# An antibody Fv against a dTTP/UTP pyrophosphatase

A lysine stands out from one of the helices of this Eubacteriales dTTP/UTP pyrophosphatase, and in the starting model acidic side chains from both antibody chains gather around it. Beside it lie an arginine-bearing loop and a short hydrophobic strand. Every structure and binding effect described here is predicted by computation, not measured.

Target: MKIYLASASPRRREILNLAGIRHSVVLPSVSEDLEDGVKPCNAVVMLSERKAEAAFALIDERDDDFAVIAADTVVALGDKIFGKPRNGKDAFEILRQLSGARHEVFTGVTIASPGKRISFFEQSYVYFNELSDEEIEAYISSGEPMDKAGAYGIQGRGCVFVKRIEGDFFNIMGLPVAKVYDVLKSEFSYKPAL

Starting design: VH: EVQLVESGGGLVQPGGSLRLSCAASGFTFSGYRLHWVRQAPGKGLEWVAEFLPRYKKAYYADSVKGRFTISADTSKNTAYLQMNSLRAEDTAVYYCAREEVEFILSETIGRIDYWGQGTLVTVSS VL: DIQMTQSPSSLSASVGDRVTITCRASQSIDNELAWYQQKPGKAPKLLIYSASKLQSGVPSRFSGSRSGTDFTLTISSLQPEDFATYYCQQIKSDPDTFGQGTKVEIK

Co-folded model of the target and the binder:
């Protein structure tokens, strides 16, 4: 079975590699527009479904023995949802709001093959330390926050901001791989390659 | 009604100092970003500085960095632009403006939706 | 710094004409572009934000669009009150640079 990852995220590729799940990357282009008031848990599922569907249009396989994995991740603090920062000023403001607070990370996943589609989401909590302006500015100058929802990465220099978590570390990083693996085995007859 | 009112402009000699005020009404300015934008006579708009009042964080154009300083008094809902070592090229109408920033699902949206009337600064011998 | 090249620098048009103003960014700014109208002796007024979203209270004859790094402000049917100077502004990267402006004159 060929596995396609419909994501540009280096983090999701890294997670699949760590789990020993061989894959090829396909990069669909999709609208991320959603209706006002959509809950984060529903939003990440809907966006992952769009990515999976668009990836199907790009895959030219002659047999049906393949699956697509698509995912979407958001960071939420109360009613606010933090995407990727536009610039350093946004990154600063996002990190100041996360400072000393608990926020949620949602990752939606869609796994699809011809004739079969399974979607789900995972939720985890992240607790931040109190952050100084100097720490935030240094982190922003590294460039690390700019391609990440919530303006930070738990797996990089941003790890020092995280006081503790409740949930799945890999979900926070960008892909709840234990659940992905279970679904691949149980619903798609995936056989681990060792 | 949302309003921004600049004051403190006037005539000053090169090397002198001025302090501009931007008084906000109809909203609490600490929930928004504030901008200073200037316009030399007969010229276009030039961004000068941005301020995040809640966090007391300021950003400056290179042309004014080290000479201009933003501060604020949240109890008066007022921001200030301290202008030191003024030069002839600093002659302009100075506007303050409000930016609303929304953090929504797919993107951050920013818009500079309200501007003051401006205050004229003339730097001349 | 991101340069915003606005064209034309001026134009003359009649009431009822379709007017198009273009702004080109020197690098990608995604949708982080705004359009402003400024009348003589007045402060700028926001027309369009996020490249294509119409600000509340702005007439529907104004619209914005994007193609790559090229951004367009369109006035579908020019009115006498639309005589003004128009500016684009990028807010993607510091400094938040403006285009040099386009003066629209009524013929």
């Amino acid at each position: 079975m060929k596995i396609y990852l419909a994501s540009a995220s280096p983090r999701r590729r890294e997670i699949l590699n760590l789990a020993g799940i061989r894959h090829s990357v396909v990069l669909p282009s999709v609208s991320e527009d959603l209706e006002d008031g959509v809950k984060p848990c529903n939003a990440v599922v809907m966006l992952s479904e769009r990515k999976a569907e668009a990836a199907f249009a790009l895959i030219d396989e002659r047999d049906d023995d393949f699956a697509v994995i698509a995912a979407d991740t958001v960071v939420a603090l109360g009613d606010k949802i933090f995407g990727k920062p536009r610039n350093g000023k946004d990154a600063f403001e996002i990190l100041r709001q996360l400072s000393g607070a608990r926020h949620e990370v949602f990752t939606g996943v869609t796994i699809a093959s011809p004739g079969k589609r399974i979607s789900f989401f995972e939720q985890s909590y992240v607790y931040f330390n109190e952050l100084s302006d100097e720490e935030i500015e240094a982190y922003i100058s590294s460039g690390e926050p700019m391609d990440k929802a919530g303006a930070y990465g738990i797996q990089g220099r941003g790890c020092v901001f995280v006081k503790r978590i409740e949930g799945d570390f890999f979900n926070i990083m960008g892909l709840p791989v234990a659940k992905v693996y279970d679904v691949l085995k149980s619903e798609f007859s995936y056989k681990p390659a060792l | 009604e949302v309003q921004l009112v600049e004051s403190g402009g006037g005539l000053v000699q090169p090397g002198g100092s001025l302090r501009l005020s931007c008084a906000a009404s109809g909203f609490t300015f600490s929930g928004y970003r504030l901008h200073w934008v200037r316009q030399a006579p007969g010229k276009g708009l030039e961004w000068v500085a941005e301020f995040l009042p809640r966090y007391k964080k300021a950003y400056y154009a290179d042309s004014v960095k080290g000479r201009f300083t933003i501060s604020a008094d949240t109890s008066k809902n007022t921001a200030y632009l301290q202008m030191n070592s003024l030069r002839a090229e600093d002659t302009a109408v100075y506007y303050c403006a409000r930016e609303e920033v929304e953090f929504i699902l797919s993107e951050t949206i920013g818009r500079i939706d309200y501007w003051g009337q401006g205050t004229l600064v003339t730097v001349s011998s | 710094d991101i340069q915003m090249t606005q064209s034309p620098s001026s134009l003359s048009a009649s009431v009822g004409d379709r007017v198009t103003i273009t702004c080109r960014a020197s690098q990608s700014i995604d949708n982080e572009l705004a359009w402003y109208q400024q009348k003589p002796g007045k402060a700028p007024k926001l027309l369009i934000y996020s490249a294509s979203k119409l600000q509340s209270g702005v007439p529907s004859r104004f619209s914005g669009s994007r193609s790559g790094t090229d951004f367009t402000l369109t006035i579908s049917s020019l009115q006498p009150e639309d005589f003004a100077t128009y500016y684009c502004q990028q807010i993607k990267s510091d400094p938040d640079t403006f285009g040099q402006g386009t003066k629209v004159e009524i013929k």

Numbering runs sequentially along each chain, not by an antibody scheme. Binder residues are labelled heavy or light, and all others, such as that lysine, Lys89, belong to the target. Each round starts from the working design, the best so far.

## The heavy-chain loops and the rim of the site

Round 1 puts proline in place of heavy Leu105, a CDR-H3 residue resting against Leu34, Ala43 and Ile81. After this swap, the binder is predicted to hold the target far more loosely than the working design does. The model settles on no reliable pose. Proline shortens the hydrophobic reach and constrains the backbone, and either could unseat the loop.

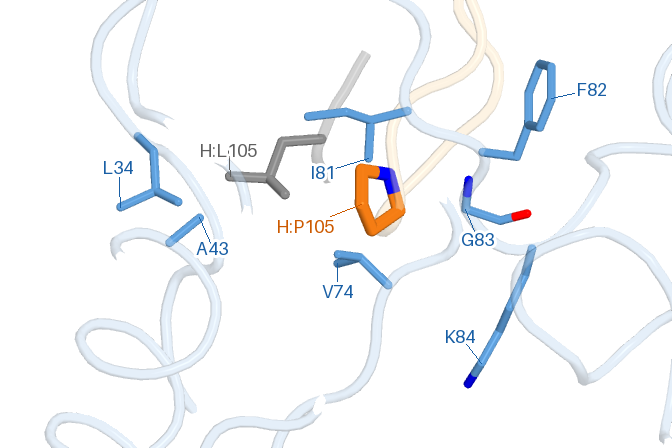
Proline for heavy Leu105, laid onto the earlier pose near Leu34, Ala43 and Ile81, with the old side chain gray, the new one orange and target residues blue. Here and below, any dashes link polar atoms that lie close in one sampled model; only those that persist from model to model count as bonds in the text.

Round 2 tries phenylalanine in place of heavy Leu52, which grazes Phe92 and Glu93, and isoleucine in place of heavy Phe103, which lies against Phe82, Glu93 and Ile94 and shares a backbone hydrogen bond with Ile81. Set against the working design, the variant's predicted binding is far inferior. Its placement is uncertain. Losing the buried ring or crowding the helix could each be responsible.

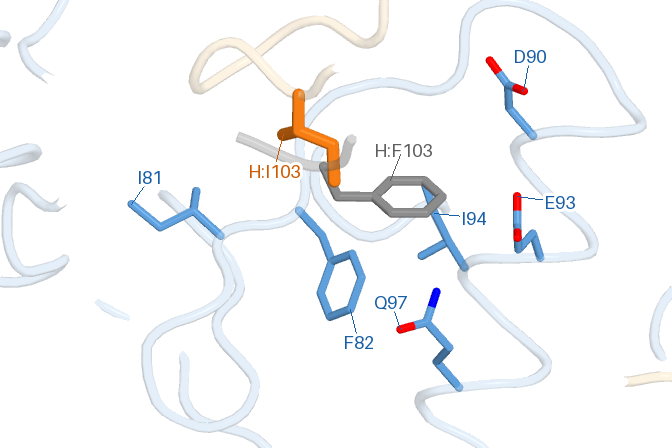
Isoleucine for heavy Phe103, near Ile81, Phe82, Glu93 and Ile94.

Round 3 brings asparagine in place of heavy Lys57, which leans on Phe92 and forms a salt bridge with Glu137, and proline in place of heavy Val101, which brushes Arg86 and Asp90. With these swaps, computed affinity falls steeply. No dependable pose emerges. Asparagine lacks lysine's length and charge, while proline may distort CDR-H3.

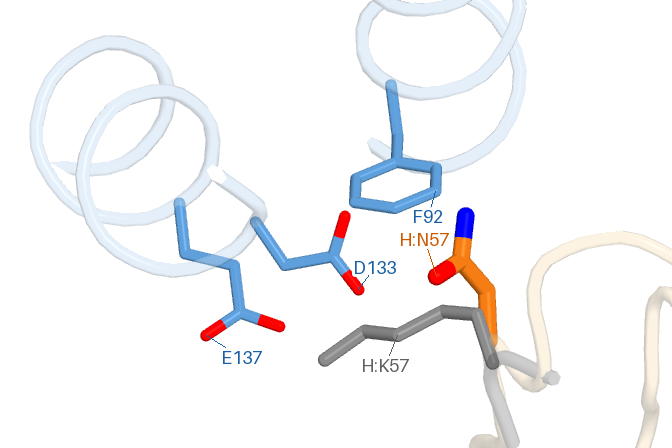
Asparagine for heavy Lys57, laid onto the earlier pose near Phe92, Asp133 and Glu137.

Round 4 sets glutamine in place of heavy Tyr59, whose ring flanks Lys89, and tyrosine in place of light Lys92, which hydrogen-bonds to the Arg86 backbone. Modelled binding is much worse than that of the working design. The complex is too uncertain to read, and either lost contact might matter.

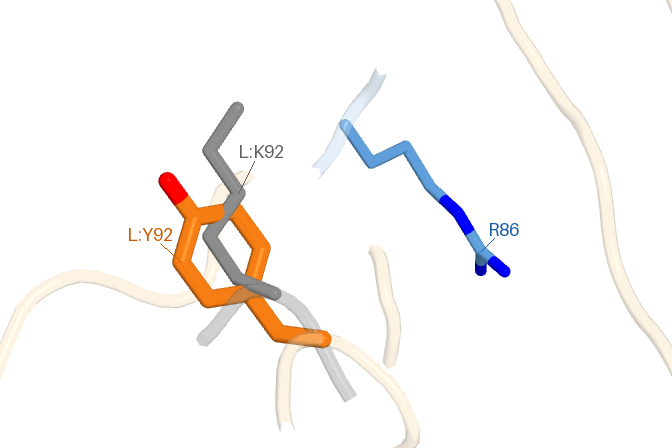
Tyrosine for light Lys92, beside Arg86.

Round 5 uses phenylalanine in place of heavy Lys57 and leucine in place of light Lys92, the partners of Glu137 and the Arg86 backbone respectively. The binder is expected to grip far more loosely than the working design. Again it finds no trustworthy position. Neither greasy side chain can offer a lysine's polar contacts, which may be the reason.

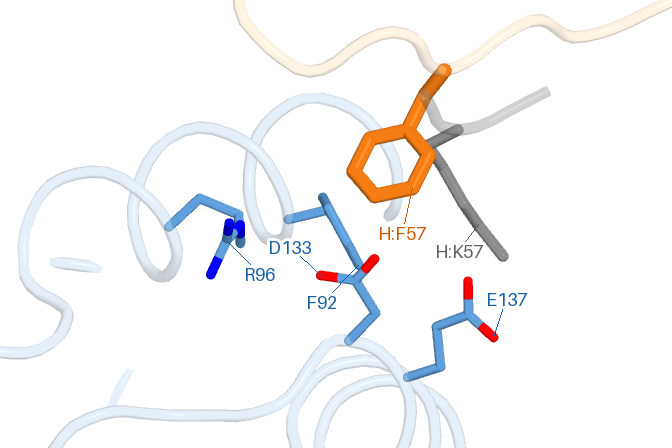
Phenylalanine for heavy Lys57, near Phe92, Arg96, Asp133 and Glu137.

Round 6 has valine in place of both heavy Lys57, with its Phe92 and Glu137 contacts, and heavy Ile104, which skims Ile81 and Gly83. Against the working design, predicted binding is inferior. Heavy Val57 still meets Phe92 but cannot pair with Glu137, and heavy Val104 stays peripheral. Heavy Phe103 loses its backbone bond to Ile81, and heavy Glu107 approaches the like-charged Asp33. The missing salt bridge is a plausible cost shared by every heavy Lys57 variant, though none isolates it.

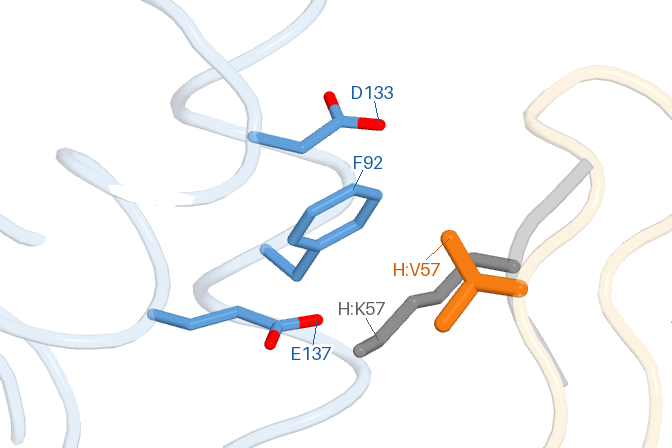
Valine for heavy Lys57, near Phe92, Asp133 and Glu137.

## Around Arg86 and Lys89

Round 7 places threonine in place of heavy Ile104, at the edge of Ile81 and Gly83, and aspartate in place of light Glu32, which lies along Arg86 and forms a salt bridge with it. Predicted affinity rises, and this becomes the working design. Heavy Thr104 remains a glancing contact. Light Asp32 still touches Arg86 without the salt bridge, and the backbone bond from heavy Phe103 to Ile81 disappears. These contacts do not explain the gain.

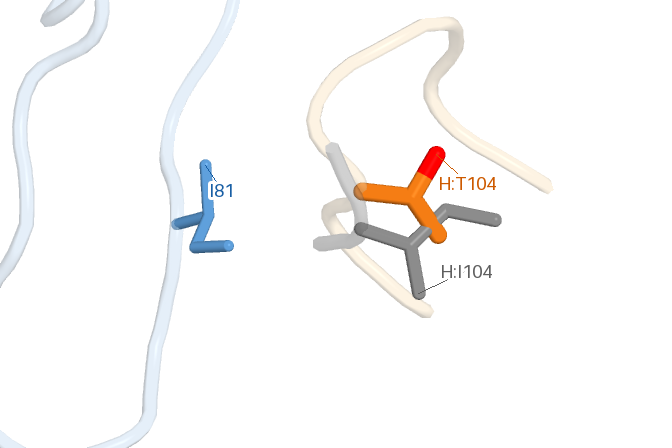
Threonine for heavy Ile104, beside Ile81.

Round 8 tests tyrosine in place of heavy Phe103, seated among Phe82, Asp90, Glu93 and Ile94, and lysine in place of heavy Thr108, which rests on Arg86. Computed binding is far worse than the working design's. No credible pose results. A lysine beside Arg86 could be repelled, but the paired swaps leave the cause open.

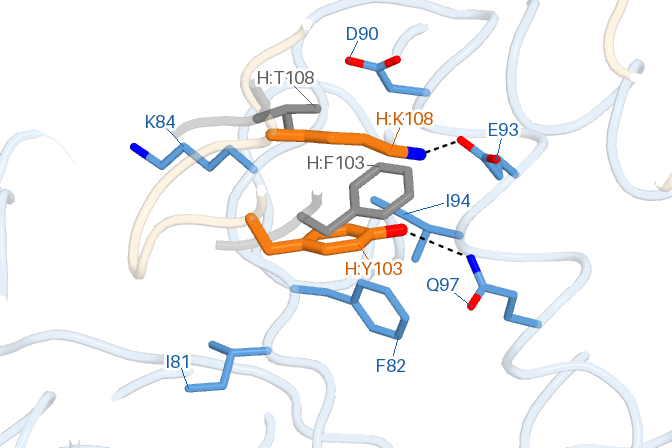
Tyrosine for heavy Phe103 and lysine for heavy Thr108, near Phe82, Lys84, Asp90 and Ile94.

Round 9 puts tyrosine in place of light Asp96, a salt-bridge partner of Lys89 in CDR-L3. The binder is predicted to hold on more tightly than the working design, and the swap is kept. The tyrosine only brushes Asn87 and Lys89. Elsewhere, heavy Ser106 and heavy Thr108 gain backbone hydrogen bonds with Lys84, and light Ile91 gains one with Arg86, while heavy Thr108 eases off Arg86 and light Asp94 lies less closely against Lys89. The benefit seems indirect: with other acids still serving Lys89, the ring may help the loops settle against the target's backbone.

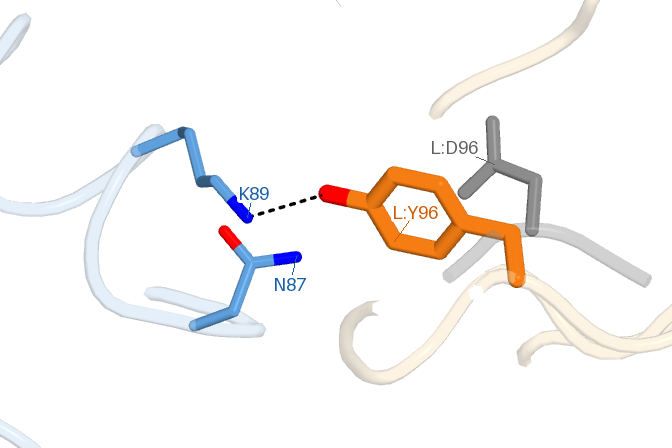
Tyrosine for light Asp96, near Asn87 and Lys89.

Round 10 tries methionine in place of heavy Tyr55, which covers Phe92, Glu93 and Arg96, and tryptophan in place of light Tyr96, at the fringe of Asn87 and Lys89. The variant's modelled binding is far inferior to the working design's. Methionine loses Glu93, tryptophan makes only faint contacts, and heavy Arg33 no longer lies against Lys89. New salt bridges, heavy Arg54 to Glu93 and light Lys53 to Asp33, evidently do not compensate. Thinner coverage of the helix or the larger ring could be to blame.

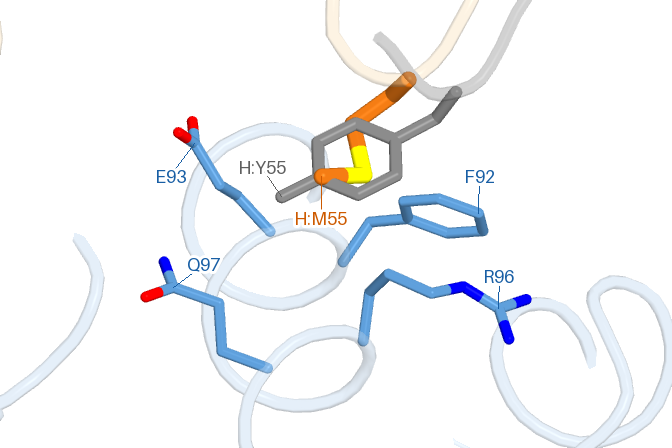
Methionine for heavy Tyr55, near Phe92, Glu93, Arg96 and Gln97.

Round 11 sets asparagine in place of light Asp94, which forms a salt bridge with Lys89. Expected affinity falls. The amide scarcely reaches the lysine, and heavy Glu50 loses its own bridge to it. Since the shape hardly changes, the negative charge here probably helps hold Lys89 in position.

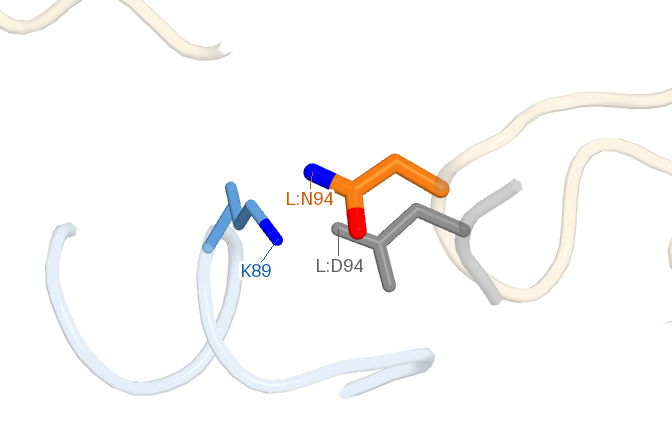
Asparagine for light Asp94, beside Lys89.

## CDR-H3 and its neighbours along the strand and loop

Round 12 pairs tyrosine in place of heavy Phe103, against Phe82, Glu93 and Ile94, with arginine in place of heavy Glu107, which grazes Gly83 and Lys84. Predicted binding is better than that of the working design, and both swaps carry forward. The ring keeps Phe82 and Ile94 and adds a hydrogen bond to Gln97, while the arginine lies along Lys84. Heavy Thr108 trades a hydrogen bond to the Lys84 backbone for one to the Arg86 backbone and meets Pro85. Heavy Arg33 bonds to the Lys89 backbone, and heavy Leu105 leaves Val74. Neither swap earns sole credit, but the tolerated tyrosine suggests that lysine was the trouble in round 8, albeit in a different background.

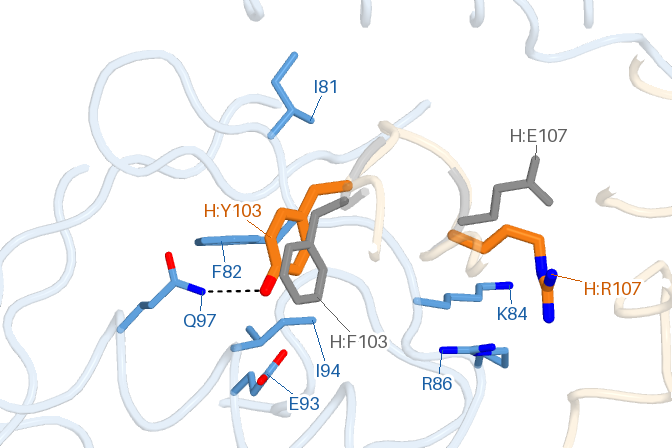
Tyrosine for heavy Phe103 and arginine for heavy Glu107, near Phe82, Lys84, Ile94 and Gln97.

Round 13 brings leucine in place of heavy Tyr59, beside Lys89, and proline in place of heavy Ser106, whose backbone pairs with Lys84. The computed hold is far looser than the working design's. No pose is convincing. Proline has no amide hydrogen to donate, and leucine, like glutamine earlier, removes the ring next to the lysine, so both are suspects.

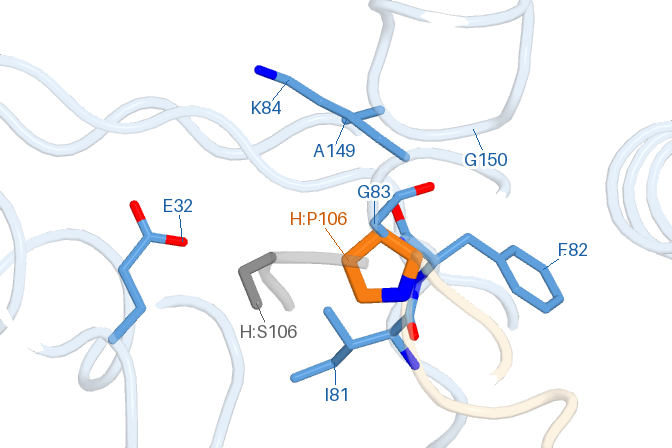
Proline for heavy Ser106, laid onto the earlier pose near the target's Glu32, Gly83 and Lys84.

Round 14 uses arginine in place of heavy Tyr103, which contacts Phe82, Ile94 and Gln97, and valine in place of heavy Leu105, against Leu34 and Ile81. Beside the working design, predicted binding is markedly inferior. Arginine keeps Phe82 and bridges to Glu93 but gives up Ile94 and Gln97. Valine adds Leu47 and Val74, and light Tyr96 bonds to Asn87. However, heavy Thr108 lets go of Pro85 and the Arg86 backbone, and heavy Arg33 of the Lys89 backbone. A charge may suit this hydrophobic spot poorly, or the shorter valine may pull the loop out of register.

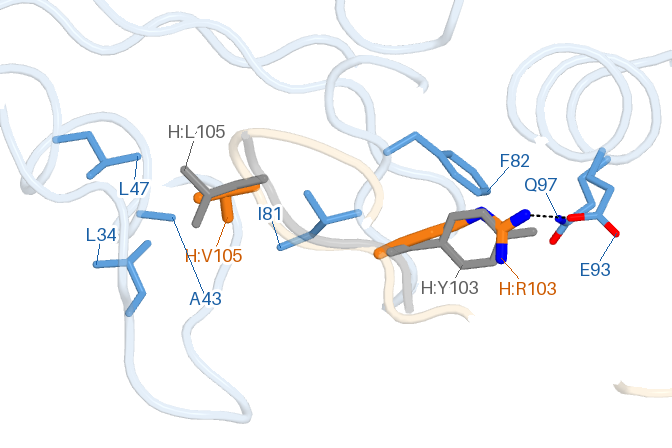
Arginine for heavy Tyr103 and valine for heavy Leu105, near Leu34, Ile81, Phe82 and Glu93.

Round 15 has aspartate in place of heavy Thr108, which touches Pro85 and hydrogen-bonds to Asp90 and the backbones of Lys84 and Arg86, and tyrosine in place of light Lys53, which has no lasting contact. Modelled affinity drops sharply. Aspartate keeps the Lys84 bond but presses its charge against Asp90, where threonine made a hydrogen bond. That repulsion likely outweighs new bonds from light Tyr53 to Asp33 and heavy Ser106 to the target's Glu32.

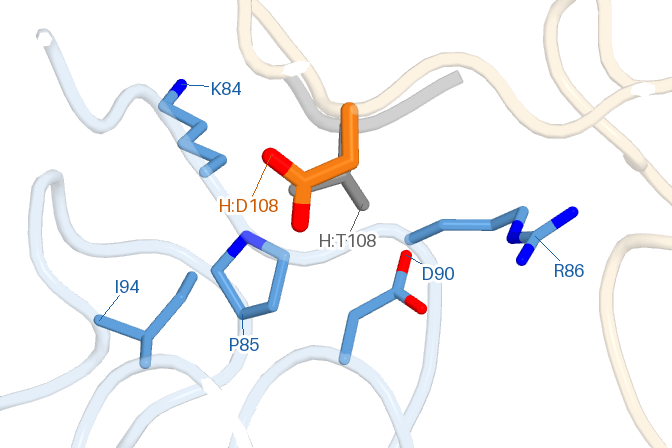
Aspartate for heavy Thr108, near Lys84, Pro85, Arg86 and Asp90.

## The light-chain side of the site

Round 16 puts arginine in place of light Tyr96, by now hydrogen-bonded to Lys89. Predicted binding is much worse than the working design's. The arginine sits near the like-charged Arg86, heavy Glu50 loses its bridge to Lys89, and heavy Arg33 loses its bond to that residue's backbone. Heavy Leu105 gains Val74 and light Asp94 draws closer to Lys89, but added positive charge probably disrupts this basic patch.

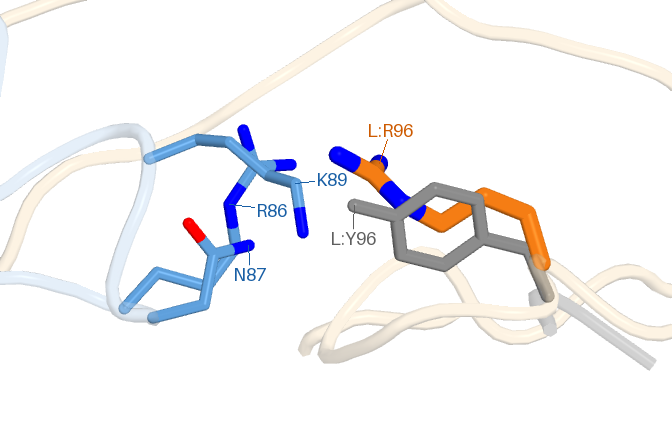
Arginine for light Tyr96, near Arg86, Asn87 and Lys89.

Round 17 tries glycine in place of heavy Ser106, backbone-paired with Lys84, and tyrosine in place of light Asp32, which rests on Arg86. The binder is expected to hold more loosely than the working design. Neither new residue keeps a stable contact and the pose shifts, parting heavy Tyr103 from Gln97, heavy Thr108 from Pro85 and heavy Arg33 from the Lys89 backbone. A floppier loop or a bulky ring near Arg86 could cause this.

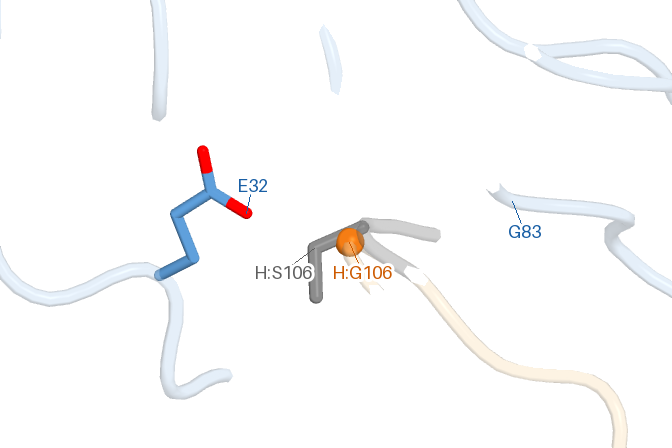
Glycine for heavy Ser106, near the target's Glu32 and Gly83.

## What the site asks of a binder

The best design is the one from round 12, carrying heavy Tyr103, Thr104 and Arg107 with light Asp32 and Tyr96. Its predicted binding is far better than the start's, and its interface is modelled with confidence.

Final design: VH: EVQLVESGGGLVQPGGSLRLSCAASGFTFSGYRLHWVRQAPGKGLEWVAEFLPRYKKAYYADSVKGRFTISADTSKNTAYLQMNSLRAEDTAVYYCAREEVEYTLSRTIGRIDYWGQGTLVTVSS VL: DIQMTQSPSSLSASVGDRVTITCRASQSIDNDLAWYQQKPGKAPKLLIYSASKLQSGVPSRFSGSRSGTDFTLTISSLQPEDFATYYCQQIKSDPYTFGQGTKVEIK

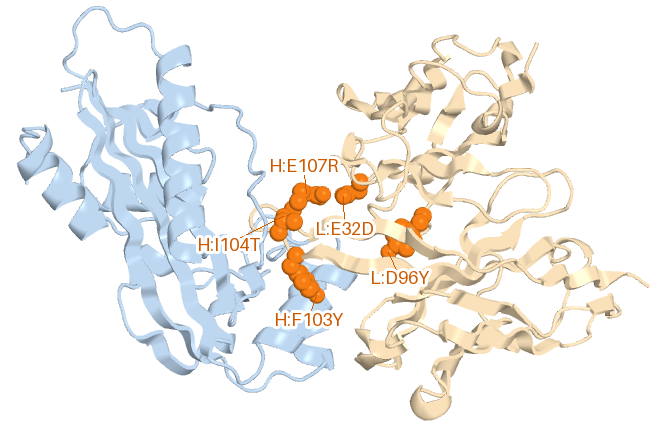
The final complex, with the target pale blue, the binder pale orange and side chains that differ from the start as orange spheres.

The predictions favor surrounding Lys89 with acids at heavy 50 and light 94 and tyrosines at heavy 59 and light 96. Next door, heavy Glu99 pairs with Arg86, and heavy Arg33 with Asp90 and Glu93, though neither was varied. Heavy Tyr55 covers the helix at Phe92, and heavy Lys57 reaches Glu137.

CDR-H3 does best with an aromatic ring at heavy 103 against Phe82 and Ile94, whose hydroxyl can reach Gln97, and leucine at heavy 105 against Leu34 and Ile81. Heavy Thr104, Ser106 and Thr108, with light Ile91 and Lys92, hydrogen-bond to the target's backbone from Gly83 to Asn87. Heavy 108 appears to need a small, neutral, polar side chain.

The predictions argue against proline in CDR-H3, either charge at heavy 108, a positive charge at light 96, and removing the charge at light 94 or heavy 57. Much of this rests on paired swaps, but overall a close fit to the target's backbone seems to count for more than extra salt bridges.